The surface this antibody Fv covered, on a TF-B3 domain-containing protein from Corchorus, was rich in arginine and lysine. It ran across several strands, the loops beside them and part of a helix.

Target sequence: MALCSKIIEHDDTGRYLTINQIYTEPFPSAAASGKLRVEDNNGIVWILSYRVKSGGTRVFSGDWPRFVQNYKVKAGNTIVIGMNGTGSTDHKIEVM

Starting Fv: VH: QVQLVQSGSELKKPGASVKVSCKASGYTFTEHDINWVRQAPGQGLEWMGWIDTGYGFPTYAQGFTGRFVFSLDTSVSTAYLQISSLKAEDTAVYYCARALEDDDDDDGFIDVMDVWGQGTTVTVSS VL: DIQMTQSPSTLSASVGDRVTITCRASQSIEKWLAWYQQKPGKAPKLLIYKASTLQSGVPSRFSGSGSGTEFTLTISSLQPDDFATYYCQQAYDSLYTFGQGTKLEIK

Computed backbone of the complex, before any changes:
């Protein structure tokens, strides 16, 4: 189940991933800025620092540039963060 | 007012262990990560890693994934560095440093070290 | 993984001189570079972050510039208090690295 997603833009392939959520319960919560542990399909855990900016934009950093380099993430790819039902972390991350 | 105070110098023999403390004051401890930085005699600064003070999850730089353990006691606003199986090459000054928190919508996280402890000299000799 | 290389390793200068120290990254780190000053026996002190933003309390004679792979720290008119070792640090990814340092000595 997807909690947030984005079609990657060129500016997302650097230090930050920026997600403008329009969900009724945006993820991650504004009150819980900090760290998000996400597991990918290869079982690698990435730690994404996140902050909720005024206006609701979620900005992810931390391991993000290393994730981009590892999977050669480019504009047009889709990033999905969702619940991790069977993994070692509460959340998972996928590149499509 | 914001400060990090580290435990005193340690003289140890090879094979022993040491635990360095870093007590924070003047700010909310769990809102700023703690970095550990090593400086061997006459050498430059070497980032060892950091610990998330909110959840207690450490990240270690390459070369520091074995004998080095970061931990916390949030009830006394203190971070710890433990080094086991000490070697002569562990002789260094060890610093703790607070991550700078940007206060709102200026590019998010800045990930620099704005407040440093005074350093703890660990000397390992036979 | 990201290597930071400073130049020069040692710099001799006189009070009143304008000095420039450079830092080169092995890949683009955009603007995510910090500069620190360290005096003997003391902890490092943050001078500049985001390549060019002065930390509070740092004298205006210090300035930083650059982006991508090449960065400079400039001291416009050297004061006695400025003789120290200077380090750059990348803050682009979660595995930070320091440059090897530049020692600024009195001539």
């Amino acid at each position: 189940m997807a909690l947030c997603s984005k079609i990657i833009e060129h500016d997302d392939t650097g230090r930050y991933l920026t997600i403008n959520q329009i969900y009724t319960e945006p993820f991650p919560s504004a009150a819980a800025s900090g760290k998000l542990r996400v597991e990918d399909n290869n079982g690698i855990v990435w730690i994404l620092s996140y902050r909720v900016k005024s206006g609701g934009t979620r900005v992810f950093s931390g391991d993000w540039p290393r994730f981009v380099q590892n999977y050669k993430v480019k504009a047009g790819n889709t990033i999905v963060i969702g619940m991790n039902g069977t993994g070692s972390t509460d959340h998972k991350i996928e590149v499509m | 007012q914001v400060q990090l105070v580290q435990s005193g110098s340690e003289l140890k023999k090879p094979g022993a262990s040491v635990k360095v403390s870093c007590k924070a004051s003047g700010y909310t401890f769990t809102e700023h990560d703690i970095n550990w930085v090593r400086q061997a005699p006459g050498q430059g600064l070497e980032w060892m890693g950091w610990i998330d003070t909110g959840y207690g999850f450490p990240t270690y730089a390459q070369g520091f994934t074995g004998r080095f353990v970061f931990s916390l006691d949030t009830s006394v606003s203190t971070a710890y560095l433990q080094i086991s199986s000490l070697k002569a090459e562990d002789t260094a000054v060890y610093y703790c440093a607070r991550a700078l928190e940007d206060d709102d919508d200026d590019d998010g996280f800045i990930d620099v070290m704005d407040v440093w402890g005074q350093g703890t000299t660990v000397t390992v000799s036979s | 993984d990201i290597q930071m290389t400073q130049s020069p390793s040692t710099l001799s200068a006189s009070v009143g001189d304008r000095v420039t120290i450079t830092c080169r990254a092995s890949q683009s780190i955009e603007k995510w570079l910090a500069w620190y000053q360290q005096k003997p026996g003391k902890a490092p002190k943050l001078l500049i972050y985001k390549a060019s933003t002065l930390q509070s309390g740092v004298p205006s004679r210090f300035s930083g510039s650059g982006s991508g792979t090449e960065f400079t720290l400039t001291i416009s008119s050297l004061q006695p208090d400025d003789f120290a070792t200077y380090y750059c640090q990348q803050a682009y990814d979660s595995l930070y690295t320091f440059g090897q340092g530049t020692k600024l000595e009195i001539k």

All structures and binding changes here came from computer prediction, and none was measured in a lab. HC and LC mark the binder's heavy and light chains, each numbered sequentially rather than by an antibody scheme. Each variant was compared with the template, meaning the best design up to that point.

The first substitution was LC A91S in CDR-L3, where the alanine's backbone hydrogen-bonded to target R15. The predicted call was no change in binding, so the template stayed. Serine made the same bond, and a main-chain contact probably had little to gain from an added hydroxyl.

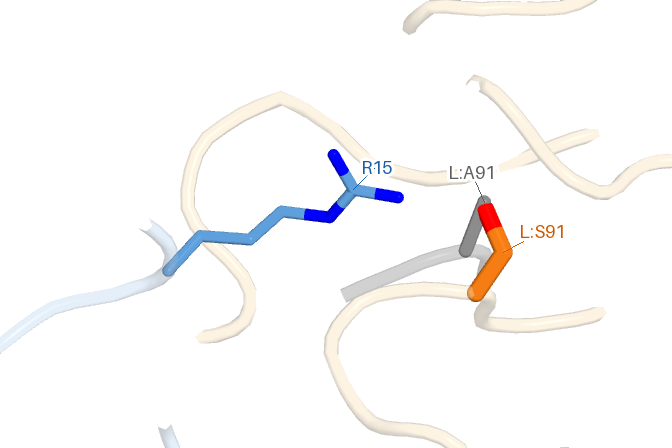
LC A91S beside target R15, with the old side chain in gray, the new one in orange and target residues in blue. Throughout, dashed lines are the polar contacts of just the one model drawn; the text goes by what most predictions agree on, which may be fewer bonds.

LC Y92S replaced a tyrosine that lay against target G14, R15 and P65 and bonded to R15 through its backbone. It appeared to impair predicted binding severely and was dropped. The variant could not be placed reliably on the target, so its contacts were unknown. Serine was presumably too small to cover the surface under the ring.

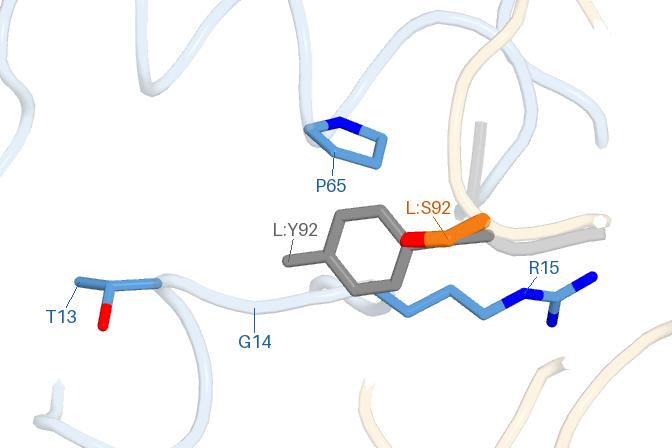
LC Y92S overlaid on the template's pose, with target T13, G14, R15 and P65.

HC D104N changed a CDR-H3 aspartate that had no consistent contact with the target. With this substitution, modelled binding held steady, and the aspartate stayed. Asparagine only grazed target R51, suggesting that this particular charge mattered little even on so basic a surface.

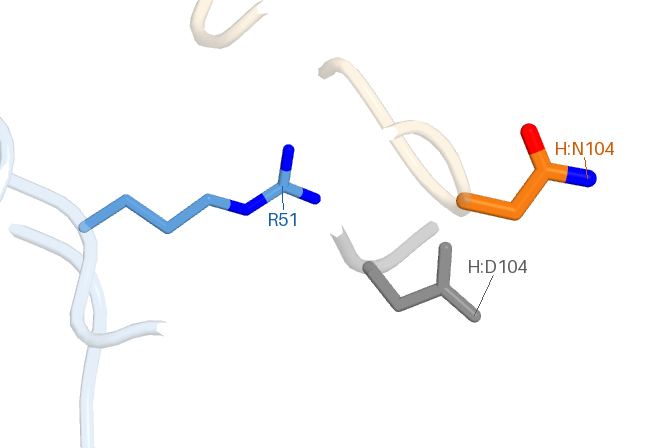
HC D104N near target R51.

HC I110V trimmed a CDR-H3 isoleucine at the very edge of target R15. Affinity was expected to stay put, and the template was unchanged. Valine was just as marginal a contact, so the missing methyl group had probably been doing little.

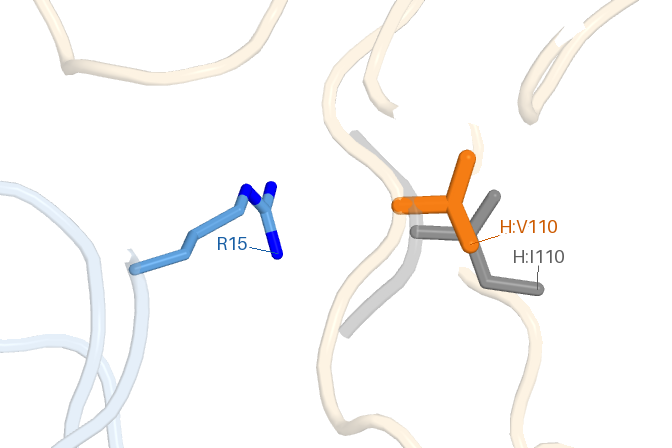
HC I110V near target R15.

HC Y55Q replaced a CDR-H2 tyrosine that brushed target K35. Predicted binding after the substitution was tentatively improved, and this variant became the template. Glutamine made no persistent contact at this stage, so the contacts did not explain the gain.

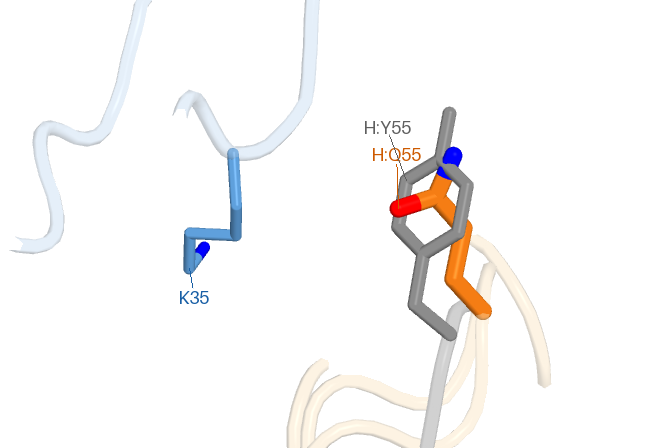
HC Y55Q with target K35.

LC W32I changed the CDR-L1 tryptophan resting on target R15 and Y16. Set against the template, its computed binding was judged far worse, and tryptophan was retained. No dependable binding arrangement emerged. A flat indole can stack against arginine and tyrosine, which a smaller, branched side chain probably could not reproduce.

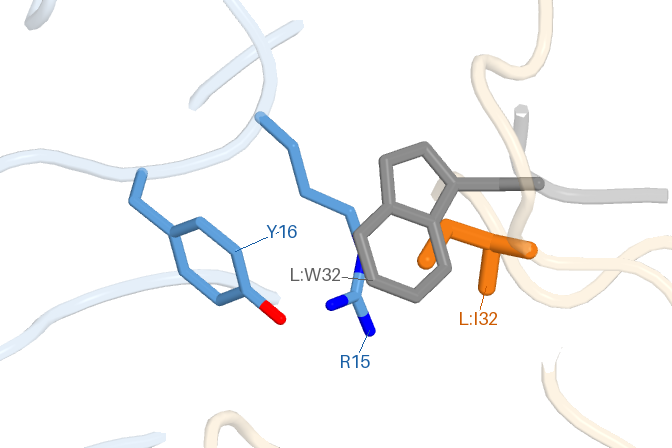
LC W32I with target R15 and Y16.

Next came HC D107E in CDR-H3, where the aspartate made only glancing contact with target Y16 in this template. The prediction was that it did nothing to binding, and it was not adopted. Glutamate showed a backbone hydrogen bond to Y16, but so had aspartate in the starting design, so the longer side chain seemed to add little.

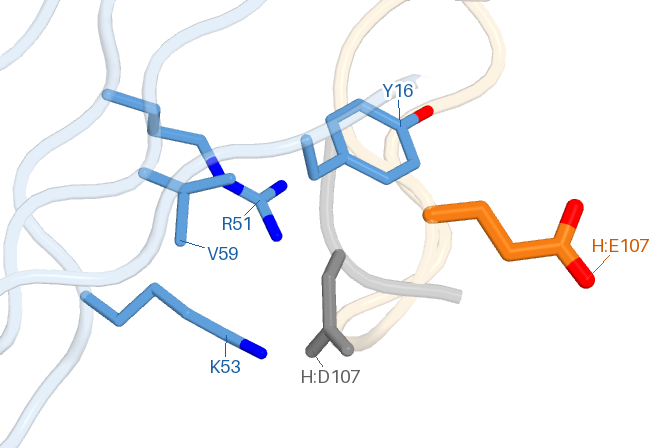
HC D107E among target Y16, R51, K53 and V59.

LC Y92I + S94G altered two CDR-L3 positions. The tyrosine still covered target G14, R15 and P65, with its backbone bond to R15. The serine sat against target G62, shared a main-chain hydrogen bond with it and also bonded to target D63. The pair appeared to impair modelled binding greatly and was discarded. There was no trustworthy pose to inspect. Loss of the ring, loss of the serine hydroxyl or glycine's flexibility could each have contributed, and the blame could not be divided.

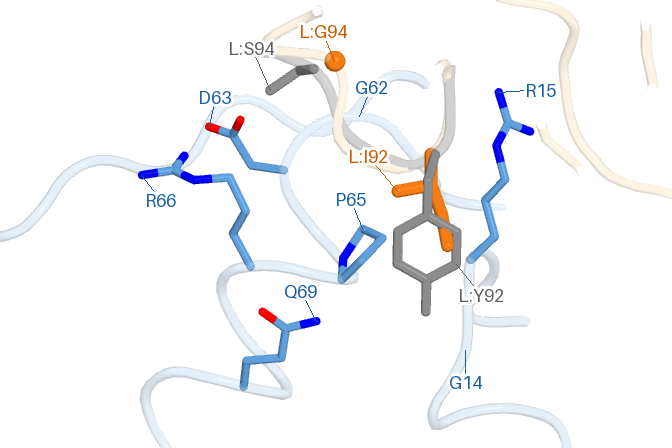
LC Y92I + S94G overlaid on the template's pose, with target G14, R15, G62, D63, P65, R66 and Q69.

HC F57W + G108E changed a CDR-H2 phenylalanine that leaned on target R37 and a CDR-H3 glycine that just reached target Y16 and R51. With both in place, predicted binding improved, and the pair entered the template. HC W57 spread across target K35, L36 and R37, while the backbone of HC E108 bonded to target R51. Nearby, HC D107 gained contact with target K53 and HC F109 with target Y16 and V59, though LC S94 lost its main-chain bond to target G62. Broader packing or an extra acid near basic residues might have helped, but neither substitution was tested alone.

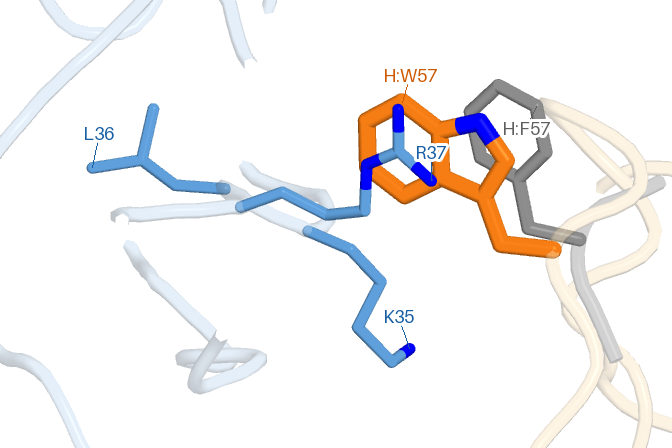
HC F57W with target K35, L36 and R37.

LC A91S was then tried on this template, where alanine still made its backbone bond to target R15. The expectation was that affinity would stay where it was, so alanine remained. Serine again preserved the bond without adding a contact.

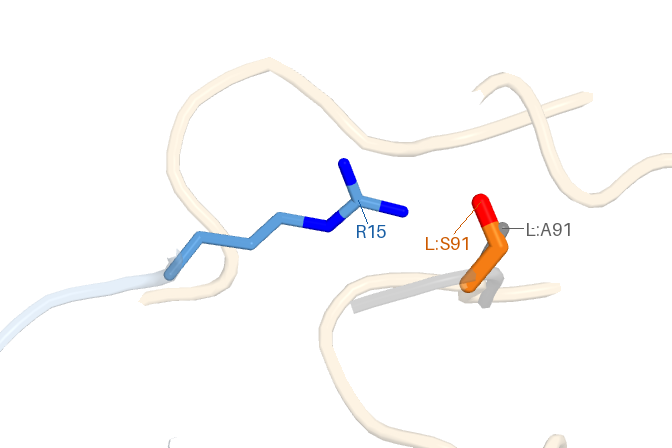
LC A91S with target R15.

HC F109W enlarged a CDR-H3 phenylalanine nestled among target Y16, S49, Y50, R51, V59 and S61, with backbone bonds to target R15 and Y16. Binding afterwards was tentatively predicted to be reduced, and phenylalanine was kept. Tryptophan reached all the same residues, so the contacts offered no explanation. One possibility was that the larger ring fitted the site less comfortably.

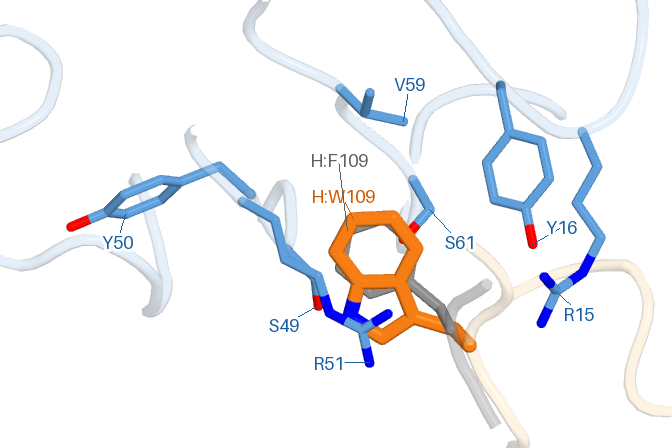
HC F109W among target R15, Y16, S49, Y50, R51, V59 and S61.

HC P58I replaced a CDR-H2 proline that lightly touched target I47. Compared with the template, its modelled binding was judged better, and it was carried forward. Isoleucine itself still only skimmed that residue. However, neighbouring HC W57 now reached target I47 and LC D93 reached target P65, while HC E108 lost its backbone bond to target R51. Removing proline's backbone constraint may have let CDR-H2 settle differently.

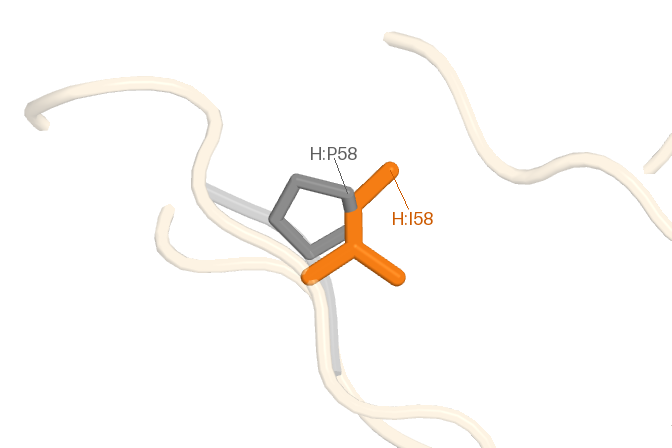
HC P58I, with no target residue near enough to be drawn.

HC W57I followed, replacing the tryptophan that now spanned target K35, L36, R37 and I47. The predicted call was enhanced binding, making this the template. Isoleucine kept only the R37 and I47 contacts, but HC Q55 now lay against target K35 and hydrogen-bonded to its backbone. LC E30 also gained a bond to the backbone of target R15. The smaller side chain may have made room for the glutamine while preserving the useful nonpolar packing.

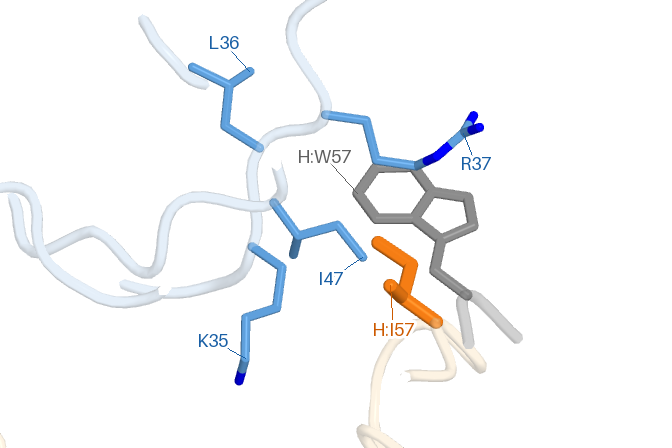
HC W57I with target K35, L36, R37 and I47.

LC A91S was applied to the updated template, whose alanine retained the backbone bond to target R15. It appeared to have no effect on computed binding and was left out. Serine kept the bond. HC E108 gained a backbone bond to target R15 and contact with target R51, while HC D107 and F109 lost their backbone bonds to target Y16. Those shifts may have cancelled out.

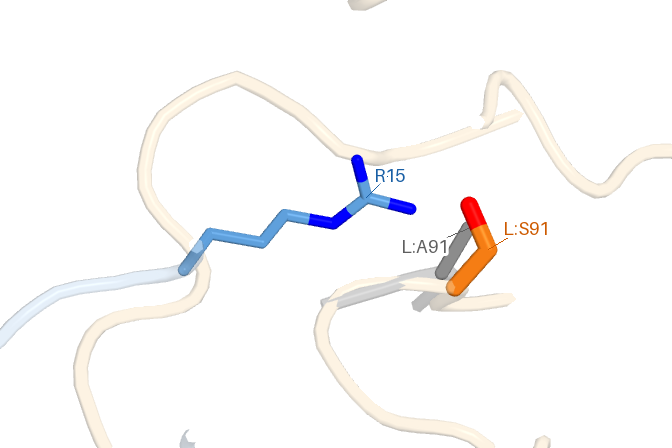
LC A91S next to target R15.

LC L95P changed a CDR-L3 leucine that rested against target R66. With proline there, predicted binding weakened sharply, and the template stood. Proline scarcely reached R66, LC E30 and Y92 lost their bonds to target R15, and LC S94 no longer sat against target G62. A new contact between HC I57 and target K35 did not compensate. Proline probably distorted CDR-L3 as well as removing the leucine's packing.

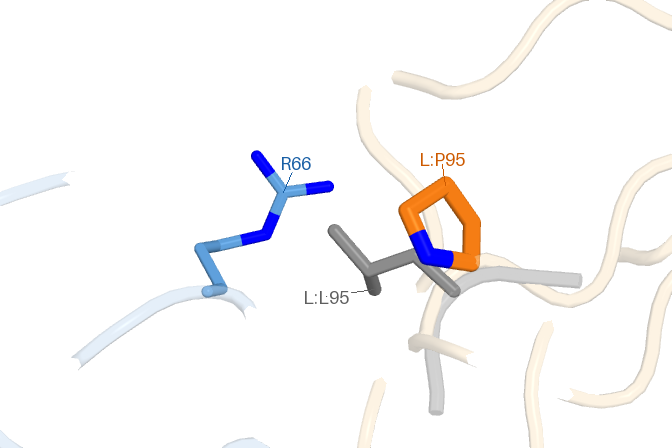
LC L95P with target R66.

The best design overall carried HC Y55Q + F57I + P58I + G108E relative to the start, with the light chain unchanged. It was predicted to bind far better than the starting Fv, and its interface was modelled with confidence.

Final Fv: VH: QVQLVQSGSELKKPGASVKVSCKASGYTFTEHDINWVRQAPGQGLEWMGWIDTGQGIITYAQGFTGRFVFSLDTSVSTAYLQISSLKAEDTAVYYCARALEDDDDDDEFIDVMDVWGQGTTVTVSS VL: DIQMTQSPSTLSASVGDRVTITCRASQSIEKWLAWYQQKPGKAPKLLIYKASTLQSGVPSRFSGSGSGTEFTLTISSLQPDDFATYYCQQAYDSLYTFGQGTKLEIK

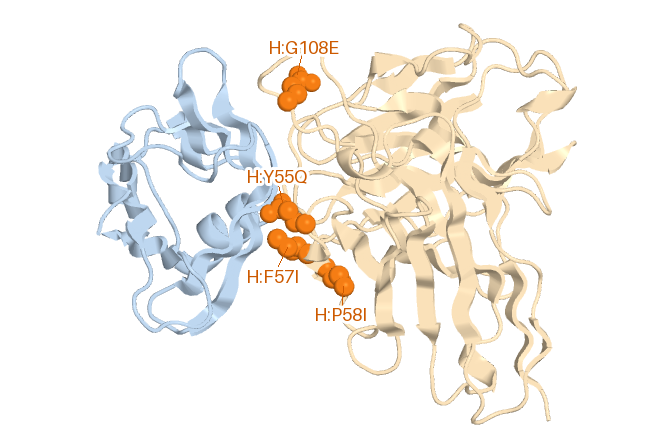
The whole final complex, with the target in pale blue, the binder in pale orange and side chains that differ from the start as orange spheres.

For anyone designing against this surface, the predictions favored surrounding target R15 and Y16 with aromatics: tryptophan at LC 32, tyrosine at LC 92 and phenylalanine, in preference to tryptophan, at HC 109. Acids met the target's positive charges in the final model, with salt bridges from HC D33 and D52 to K35, HC D107 to K53 and HC D111 to R15. LC S94 supplied a hydrogen bond to target D63, and LC L95 a nonpolar side chain against target R66.

The room for predicted improvement lay mainly in CDR-H2, facing target K35, R37 and I47. There the models favored glutamine at HC 55 and isoleucines at HC 57 and 58, while the separate value of HC E108 remained unknown. Conservative substitutions at LC 91 and HC 104, 107 and 110 brought no predicted benefit. The changes to avoid were replacing the light-chain aromatics with smaller side chains, enlarging HC F109 and putting proline at LC 95.